User: The target is an acyl carrier protein from Actinomycetes: MSTHDMDELVRGALHEIAPEADLRGLAPADDLRETLGLDSLDFLQLVEVLSERTGVRIDEDDYPRLDTLAGTVEFLTSAPQRS

The starting binder is a nanobody: QVQLQESGGGLVQPGGSLRLSCSASGSTDDIAIIGWYRQALGKQRELVANILAPRFTDYIDSVKGRFTISRDNAKNMVYLQMNSLKPEDTAVYFCNAVARRPGRPGGYVKYWGQGTQVTVSS

Predicted starting complex, target first:
């Protein structure tokens, strides 16, 4: 999956989690949770949506890499698929 | 399926410290998020701190730098170290766990303890 396609996938998941947020104002380096007001359950749901749609395993050790839009896209494009 | 038991509340003077403990039992492997909420008299219950299992923590701004959440997985214990306490920290503090529901997907169940009173009085 291209970086562009992954960016759109992540933005789609964010829209489901935070439908009232204006994602056009979200810069790639912005902190996702602070910028969009996501609580811990929202974040867990985001992780599950991303894992299901990409086939990428996301463990608790990976969470710090999901701080920003850019970091999330990079992690998902570079991570091995679940077997 | 998860049972939560708080302890460590009490009366303390401003600037003092308390350490709250939460013992988790039952299906503890299903817990994805555990943490602390508080409810002051006449107010809505609010988040204080969470641990997303196990190495990722959140705090509300008003407690950052004063409160520290920690977890001992071997003992199924979660702690809230509260330093530099202020009268506005007075509340009933609740342990909360968010656990994966059997038969999901995407399903979570919230569990609450009974609460422990923290009173900060000048």
């Amino acid at each position: 999956m291209s970086t562009h396609d992954m960016d759109e996938l992540v933005r789609g998941a964010l829209h489901e989690i935070a439908p009232e947020a204006d994602l056009r104002g979200l810069a790639p380096a912005d902190d996702l949770r602070e910028t969009l007001g996501l609580d811990s359950l929202d974040f867990l749901q985001l992780v599950e949506v991303l894992s299901e749609r990409t086939g990428v395993r996301i463990d608790e050790d990976d969470y710090p890499r999901l701080d920003t839009l850019a970091g999330t896209v990079e992690f998902l494009t570079s991570a091995p698929q679940r077997s | 399926q998860v049972q939560l038991q708080e302890s460590g509340g009490g009366l303390v003077q401003p600037g003092g410290s308390l350490r709250l403990s939460c013992s988790a039992s039952g299906s503890t492997d299903d817990i994805a998020i555990i943490g602390w909420y508080r409810q002051a008299l006449g107010k809505q219950r609010e988040l204080v701190a969470n641990i997303l299992a196990p190495r990722f923590t959140d705090y509300i701004d008003s407690v950052k730098g004063r409160f520290t959440i920690s977890r001992d997985n071997a003992k199924n214990m979660v702690y809230l170290q509260m330093n530099s306490l202020k009268p506005e920290d007075t509340a009933v503090y609740f342990c909360n766990a968010v656990a994966r529901r059997p038969g999901r997907p995407g399903g979570y169940v919230k569990y609450w303890g009974q609460g422990t009173q923290v009173t900060v009085s000048s």

Where is the site?

Advisor: It spans the target's helical residues Arg33, Ser40, Leu41, Phe43, Leu44, Gln45, Glu48, Val49, Glu52, Glu60, Tyr63, Pro64 and Asp67, plus Asp39 in a loop. Both chains are numbered sequentially, without an antibody scheme. Every structure and outcome here is computed, and none is measured. The starting nanobody has no reliably predicted position on the target.

User: The first round is Phe56Val, in the binder's CDR2, with no known contacts to go on. What happens?

Advisor: The prediction stays about level. The smaller side chain leaves the placement uncertain, and the start remains the running best.

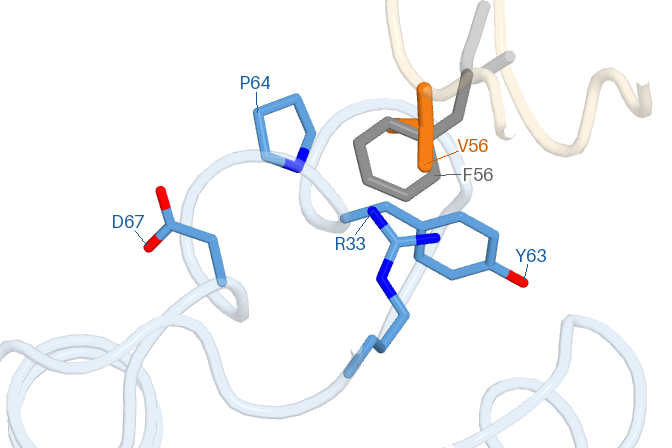
Phe56Val near Arg33, Tyr63, Pro64 and Asp67, with the old side chain gray, the new one orange and target residues blue. In every panel, a dashed line is a polar contact in that particular model; the text counts only contacts that most of the models share.

User: What about Arg55Thr + Gly106Leu, in CDR2 and CDR3, again without known contacts?

Advisor: There is no real predicted difference. The binder still has no dependable position, and neither change is kept.

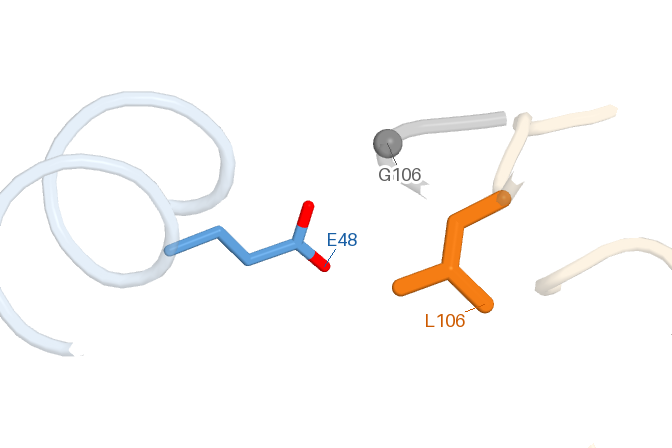
Gly106Leu beside the target's Glu48.

User: And Phe56Val + Lys110Tyr, pairing CDR2 and CDR3 changes on the same unplaced binder?

Advisor: This brings a predicted gain and becomes the running best. Val56 rests against the target's Tyr63 and Pro64, while Tyr110 grazes Leu41. Since Phe56Val alone made no difference, Tyr110 seems to matter, by itself or with Val56, though its faint contact hardly explains why.

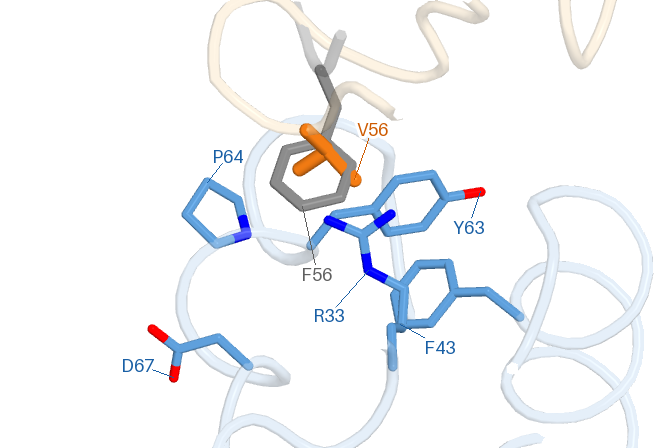
Phe56Val with the target's Arg33, Phe43, Tyr63, Pro64 and Asp67.

User: Next is Ile33Trp + Tyr108Ala. Ile33, in CDR1, touches the target's Ser40 and Leu44. Tyr108, in CDR3, lies on Leu41 and Leu44 and hydrogen-bonds to Glu48.

Advisor: The predicted loss is large, and the pair is dropped. The binder's placement becomes uncertain again. Tryptophan may crowd the helix, and alanine removes both ring and hydroxyl, but their effects cannot be separated.

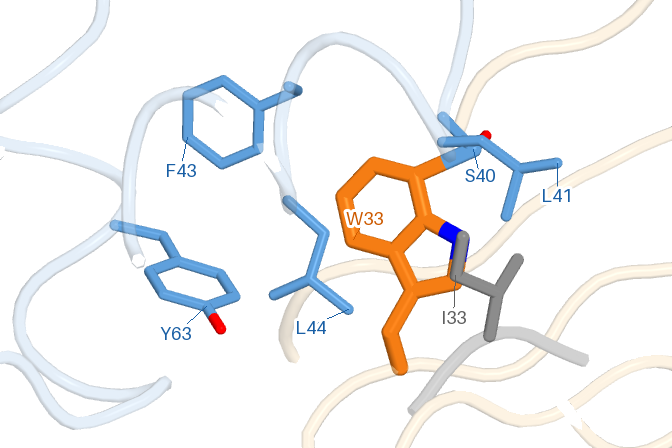
Ile33Trp with the target's Ser40, Leu41, Phe43, Leu44 and Tyr63.

User: How does Gly106Leu do on the running best? The glycine only brushes the target's Glu48.

Advisor: It gives a large predicted gain and is carried forward. Leu106 settles against Gln45 and Val49, probably covering nonpolar surface that glycine cannot reach. The interface also shifts: the binder's Ile33 picks up Leu41, Leu52 meets Leu44, and Ala53 meets Tyr63. Meanwhile Val56 leaves Tyr63 and Pro64, and Asp58 loses its salt bridge to the target's Arg33. This leucine made no difference alongside Arg55Thr in round two, so its value apparently depends on context.

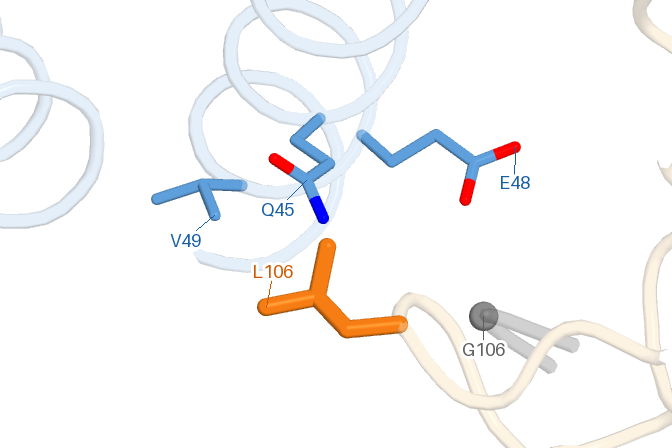
Gly106Leu with the target's Gln45, Glu48 and Val49.

User: What of Tyr108Val? The tyrosine now covers the target's Leu41, Leu44, Gln45 and Glu48, keeping its hydrogen bond.

Advisor: A predicted loss, so tyrosine stays. Val108 holds no lasting contact, and Leu106 slips from Val49 to Glu48, although the binder's Arg104 gains a salt bridge to Glu52. Valine is probably too short to span this patch, and it cannot supply the hydrogen bond.

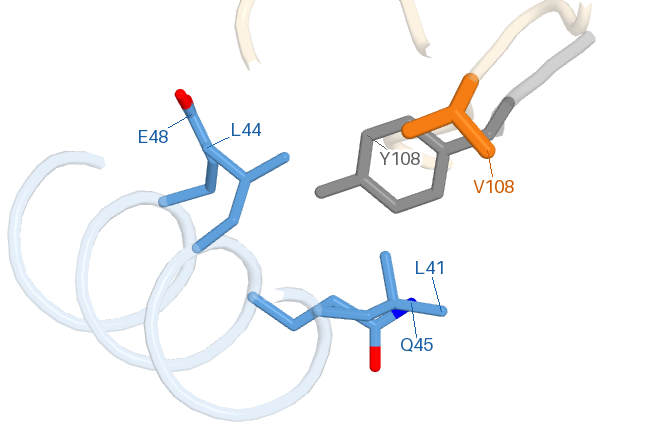
Tyr108Val with the target's Leu41, Leu44, Gln45 and Glu48.

User: Then Pro105Leu + Gly107Glu, both in CDR3? Pro105 touches the target's Glu52, and Gly107 has no consistent partner.

Advisor: Together they make a predicted gain and join the running best. Leu105 reaches both Glu48 and Glu52, plausibly lying along their carbon stems. Glu107 finds no partner either, but it could affect the loop's shape, so neither change gets sole credit.

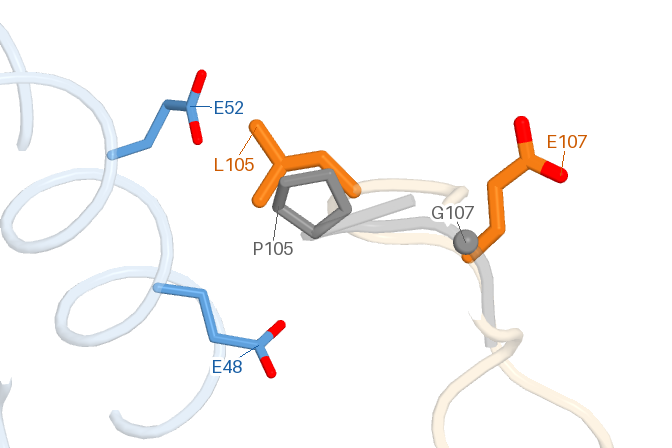
Pro105Leu + Gly107Glu near the target's Glu48 and Glu52.

User: What does Ile33Val + Arg55Lys do? Ile33 sits on the target's Ser40, Leu41 and Leu44. Arg55 touches Pro64, forms a salt bridge with Asp67 and has a backbone hydrogen bond with Arg33.

Advisor: The pair is set aside as a predicted loss. Val33 only skims Ser40 and Leu44, and Lys55 merely grazes Arg33, with no bridge to Asp67. Both replacements are chemically similar but smaller, so lost reach at either position could be responsible.

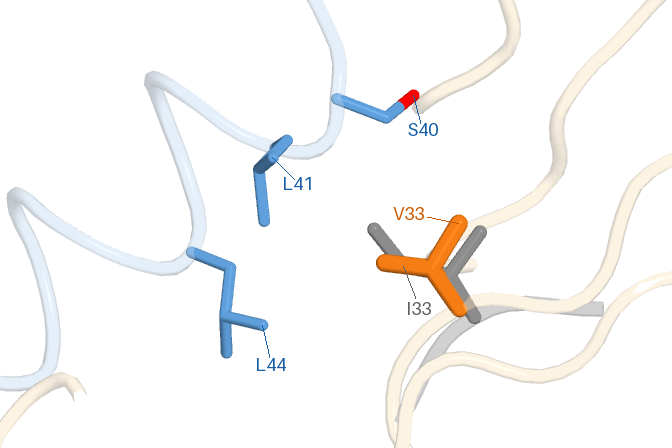
Ile33Val with the target's Ser40, Leu41 and Leu44.

User: And Val56Thr? The valine now nestles against the target's Arg33, Ser40 and Phe43.

Advisor: That comes out as a predicted loss, and valine remains. Thr56 makes only light contact with those residues and Tyr63, and Arg55 loses its backbone hydrogen bond. Threonine has nearly valine's shape, which suggests that a hydroxyl suits this spot beside Phe43 less well than a methyl.

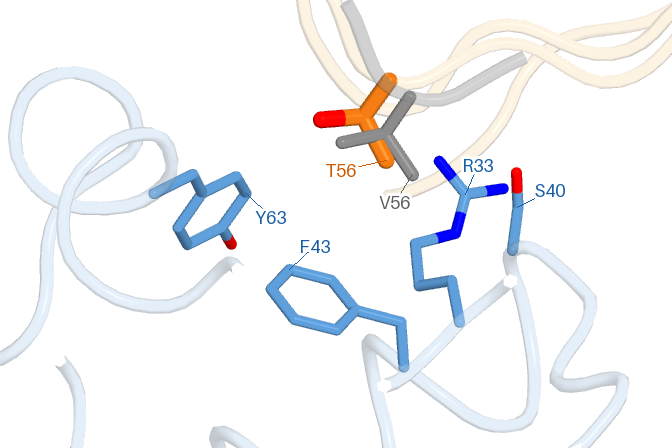
Val56Thr with the target's Arg33, Ser40, Phe43 and Tyr63.

User: How about Asp58Val + Tyr108Arg? Asp58, in CDR2, hydrogen-bonds to the side chain and backbone of the target's Ser40, but lies against the similarly charged Asp39. Tyr108 still covers Leu41, Leu44, Gln45 and Glu48.

Advisor: A large predicted loss rules this pair out. No reliable placement remains. Removing the Ser40 hydrogen bonds, putting a charge over two leucines, or both, may outweigh any relief from repulsion.

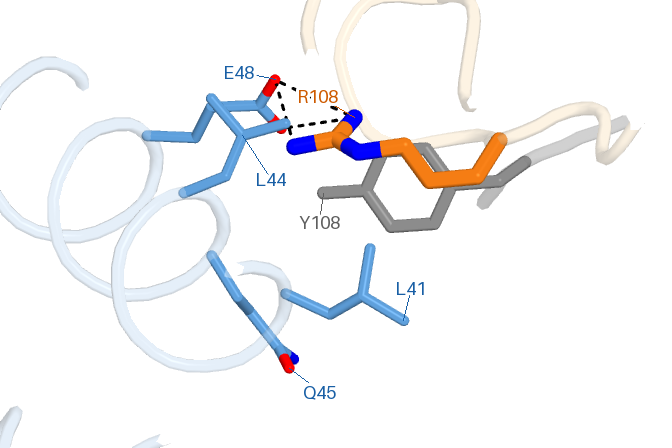
Tyr108Arg with the target's Leu41, Leu44, Gln45 and Glu48.

User: What follows from Leu105Ile + Tyr110Asp? Leu105 lies along the target's Glu48 and Glu52, while Tyr110 just reaches Leu41.

Advisor: The result is a predicted loss, and the running best stands. Ile105 keeps only Glu52, and Asp110 has no stable contact. Isoleucine's earlier branching may fit less well, or the added negative charge may be unwelcome near an acidic target.

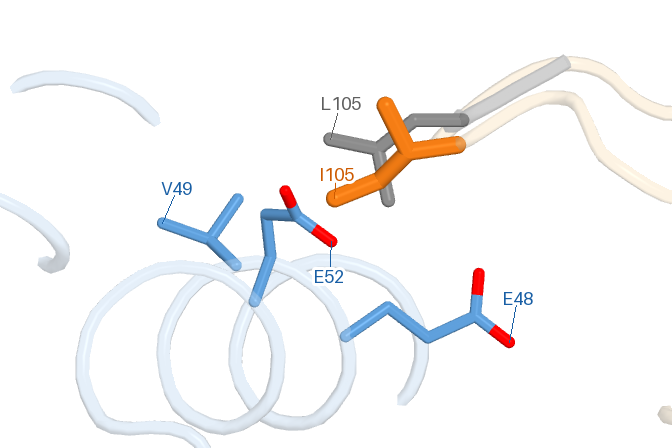
Leu105Ile with the target's Glu48, Val49 and Glu52.

User: Consider Ile33Gln + Asp58His. Ile33 covers the target's Ser40, Leu41 and Leu44, and Asp58 holds Ser40 from beside Asp39.

Advisor: Here the predicted loss is large, and neither is kept. Gln33 hydrogen-bonds to Ser40 but abandons both leucines, while His58 loses steady contact altogether. Val56 drifts from Ser40 toward Tyr63. A new salt bridge from the binder's Lys75 to Glu60 apparently cannot make up for the lost packing and hydrogen bonds.

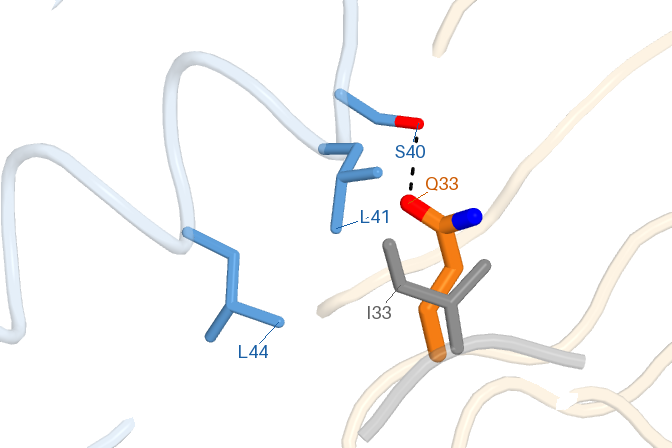
Ile33Gln with the target's Ser40, Leu41 and Leu44.

User: And Ile33Leu + Tyr108Arg? Both existing residues touch the target's Leu41 and Leu44, with Ile33 also on Ser40 and Tyr108 on Gln45 and Glu48.

Advisor: This pair is discarded after a large predicted loss. Leu33 retains Ser40 and Leu41, while Arg108 touches Gln45 and forms a salt bridge with Glu48. Neither covers Leu44, a likely cost, even though the binder's Val98 picks up Leu41. Leu106 also loses Gln45, and Arg55 its backbone hydrogen bond.

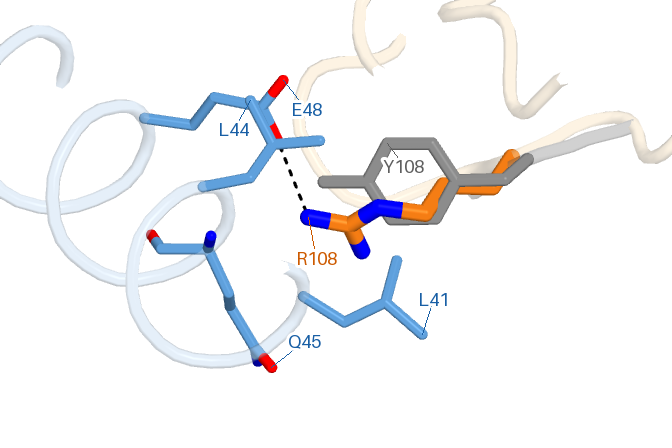
Tyr108Arg with the target's Leu41, Leu44, Gln45 and Glu48.

User: What does Leu106Phe do, given that the leucine rests on the target's Gln45 and Val49?

Advisor: It produces a predicted loss, so leucine stays. Phe106 keeps Val49 but trades Gln45 for Glu48, and Arg55's backbone hydrogen bond disappears. The flat, bulky ring may nudge the binder out of register.

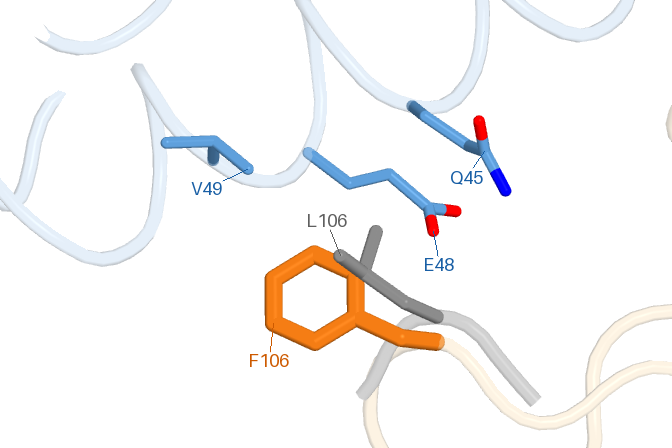
Leu106Phe with the target's Gln45, Glu48 and Val49.

User: And Leu105Phe + Leu106Phe? Leu105 contacts the target's Glu48 and Glu52, and Leu106 its Gln45 and Val49.

Advisor: The predicted loss is large, and both leucines remain. Phe105 keeps only Glu52, and Phe106 only Val49. This fares worse than Leu106Phe alone, suggesting that a ring at 105 adds to the misfit, at least beside another ring.

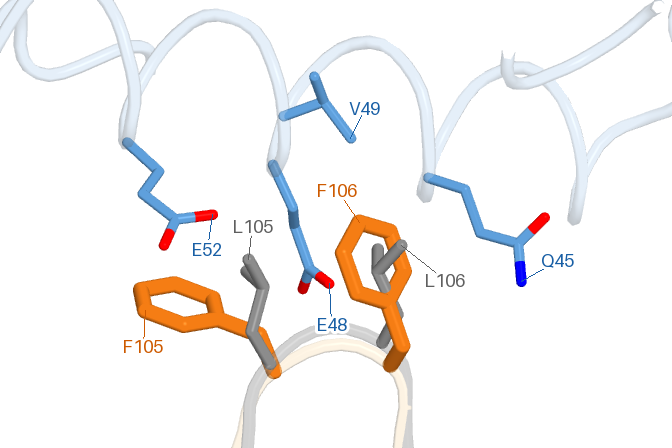
Leu105Phe + Leu106Phe with the target's Gln45, Glu48, Val49 and Glu52.

User: What about Leu52Gln + Asp58Asn, in CDR2? Leu52 sits against the target's Phe43, Leu44 and Tyr63, and Asp58 bonds to Ser40 next to Asp39.

Advisor: They amount to a predicted loss and are not kept. Gln52 turns to Ser40 and hydrogen-bonds to its backbone, while Asn58 bonds only to its side chain. Ile33 loses Leu41, and Arg55 and Val56 lose their hold on the target's Arg33. Uncovering the hydrophobic patch is a plausible cause, though asparagine may contribute.

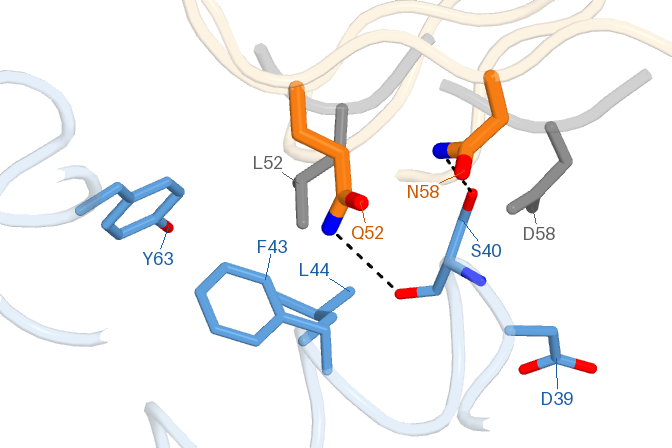
Leu52Gln + Asp58Asn with the target's Asp39, Ser40, Phe43, Leu44 and Tyr63.

User: Which design is best overall?

Advisor: The one from round seven, carrying Phe56Val + Pro105Leu + Gly106Leu + Gly107Glu + Lys110Tyr. It shows a large predicted gain over the start, with a confidently modelled interface.

Its sequence is: QVQLQESGGGLVQPGGSLRLSCSASGSTDDIAIIGWYRQALGKQRELVANILAPRVTDYIDSVKGRFTISRDNAKNMVYLQMNSLKPEDTAVYFCNAVARRPGRLLEYVYYWGQGTQVTVSS

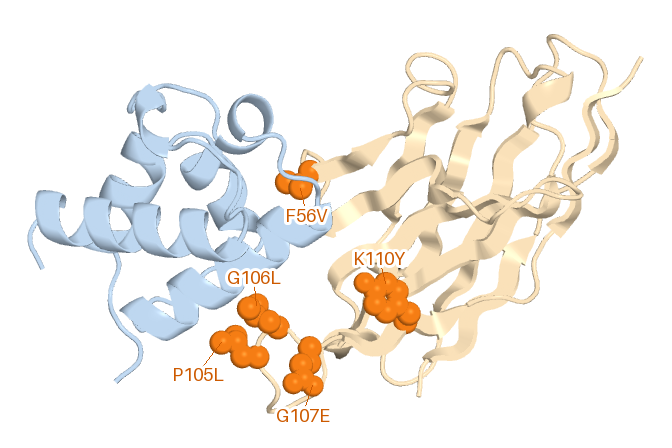
The whole final complex, with the target pale blue, the binder pale orange and side chains that differ from the start as orange spheres.

User: So what does this target want from a binder?

Advisor: The predictions favor nonpolar cover over the target's Leu41, Phe43, Leu44, Val49 and Tyr63. Single changes give the clearest evidence: leucine at binder position 106 over glycine or phenylalanine, tyrosine at 108 over valine, and valine at 56 over threonine. Ile33, Leu52 and Leu105 extend that cover, though they were only changed in pairs.

Polar contacts frame this core. The binder's Asp58 holds Ser40 despite nearby Asp39, and Arg55 pairs with Asp67. Arg71 and Arg100, never varied, form salt bridges with Glu60 and Glu48.

The predictions argue against rings at 105 and 106, against shrinking the side chain at 108, and against giving up hydrophobic packing for a new hydrogen bond or salt bridge.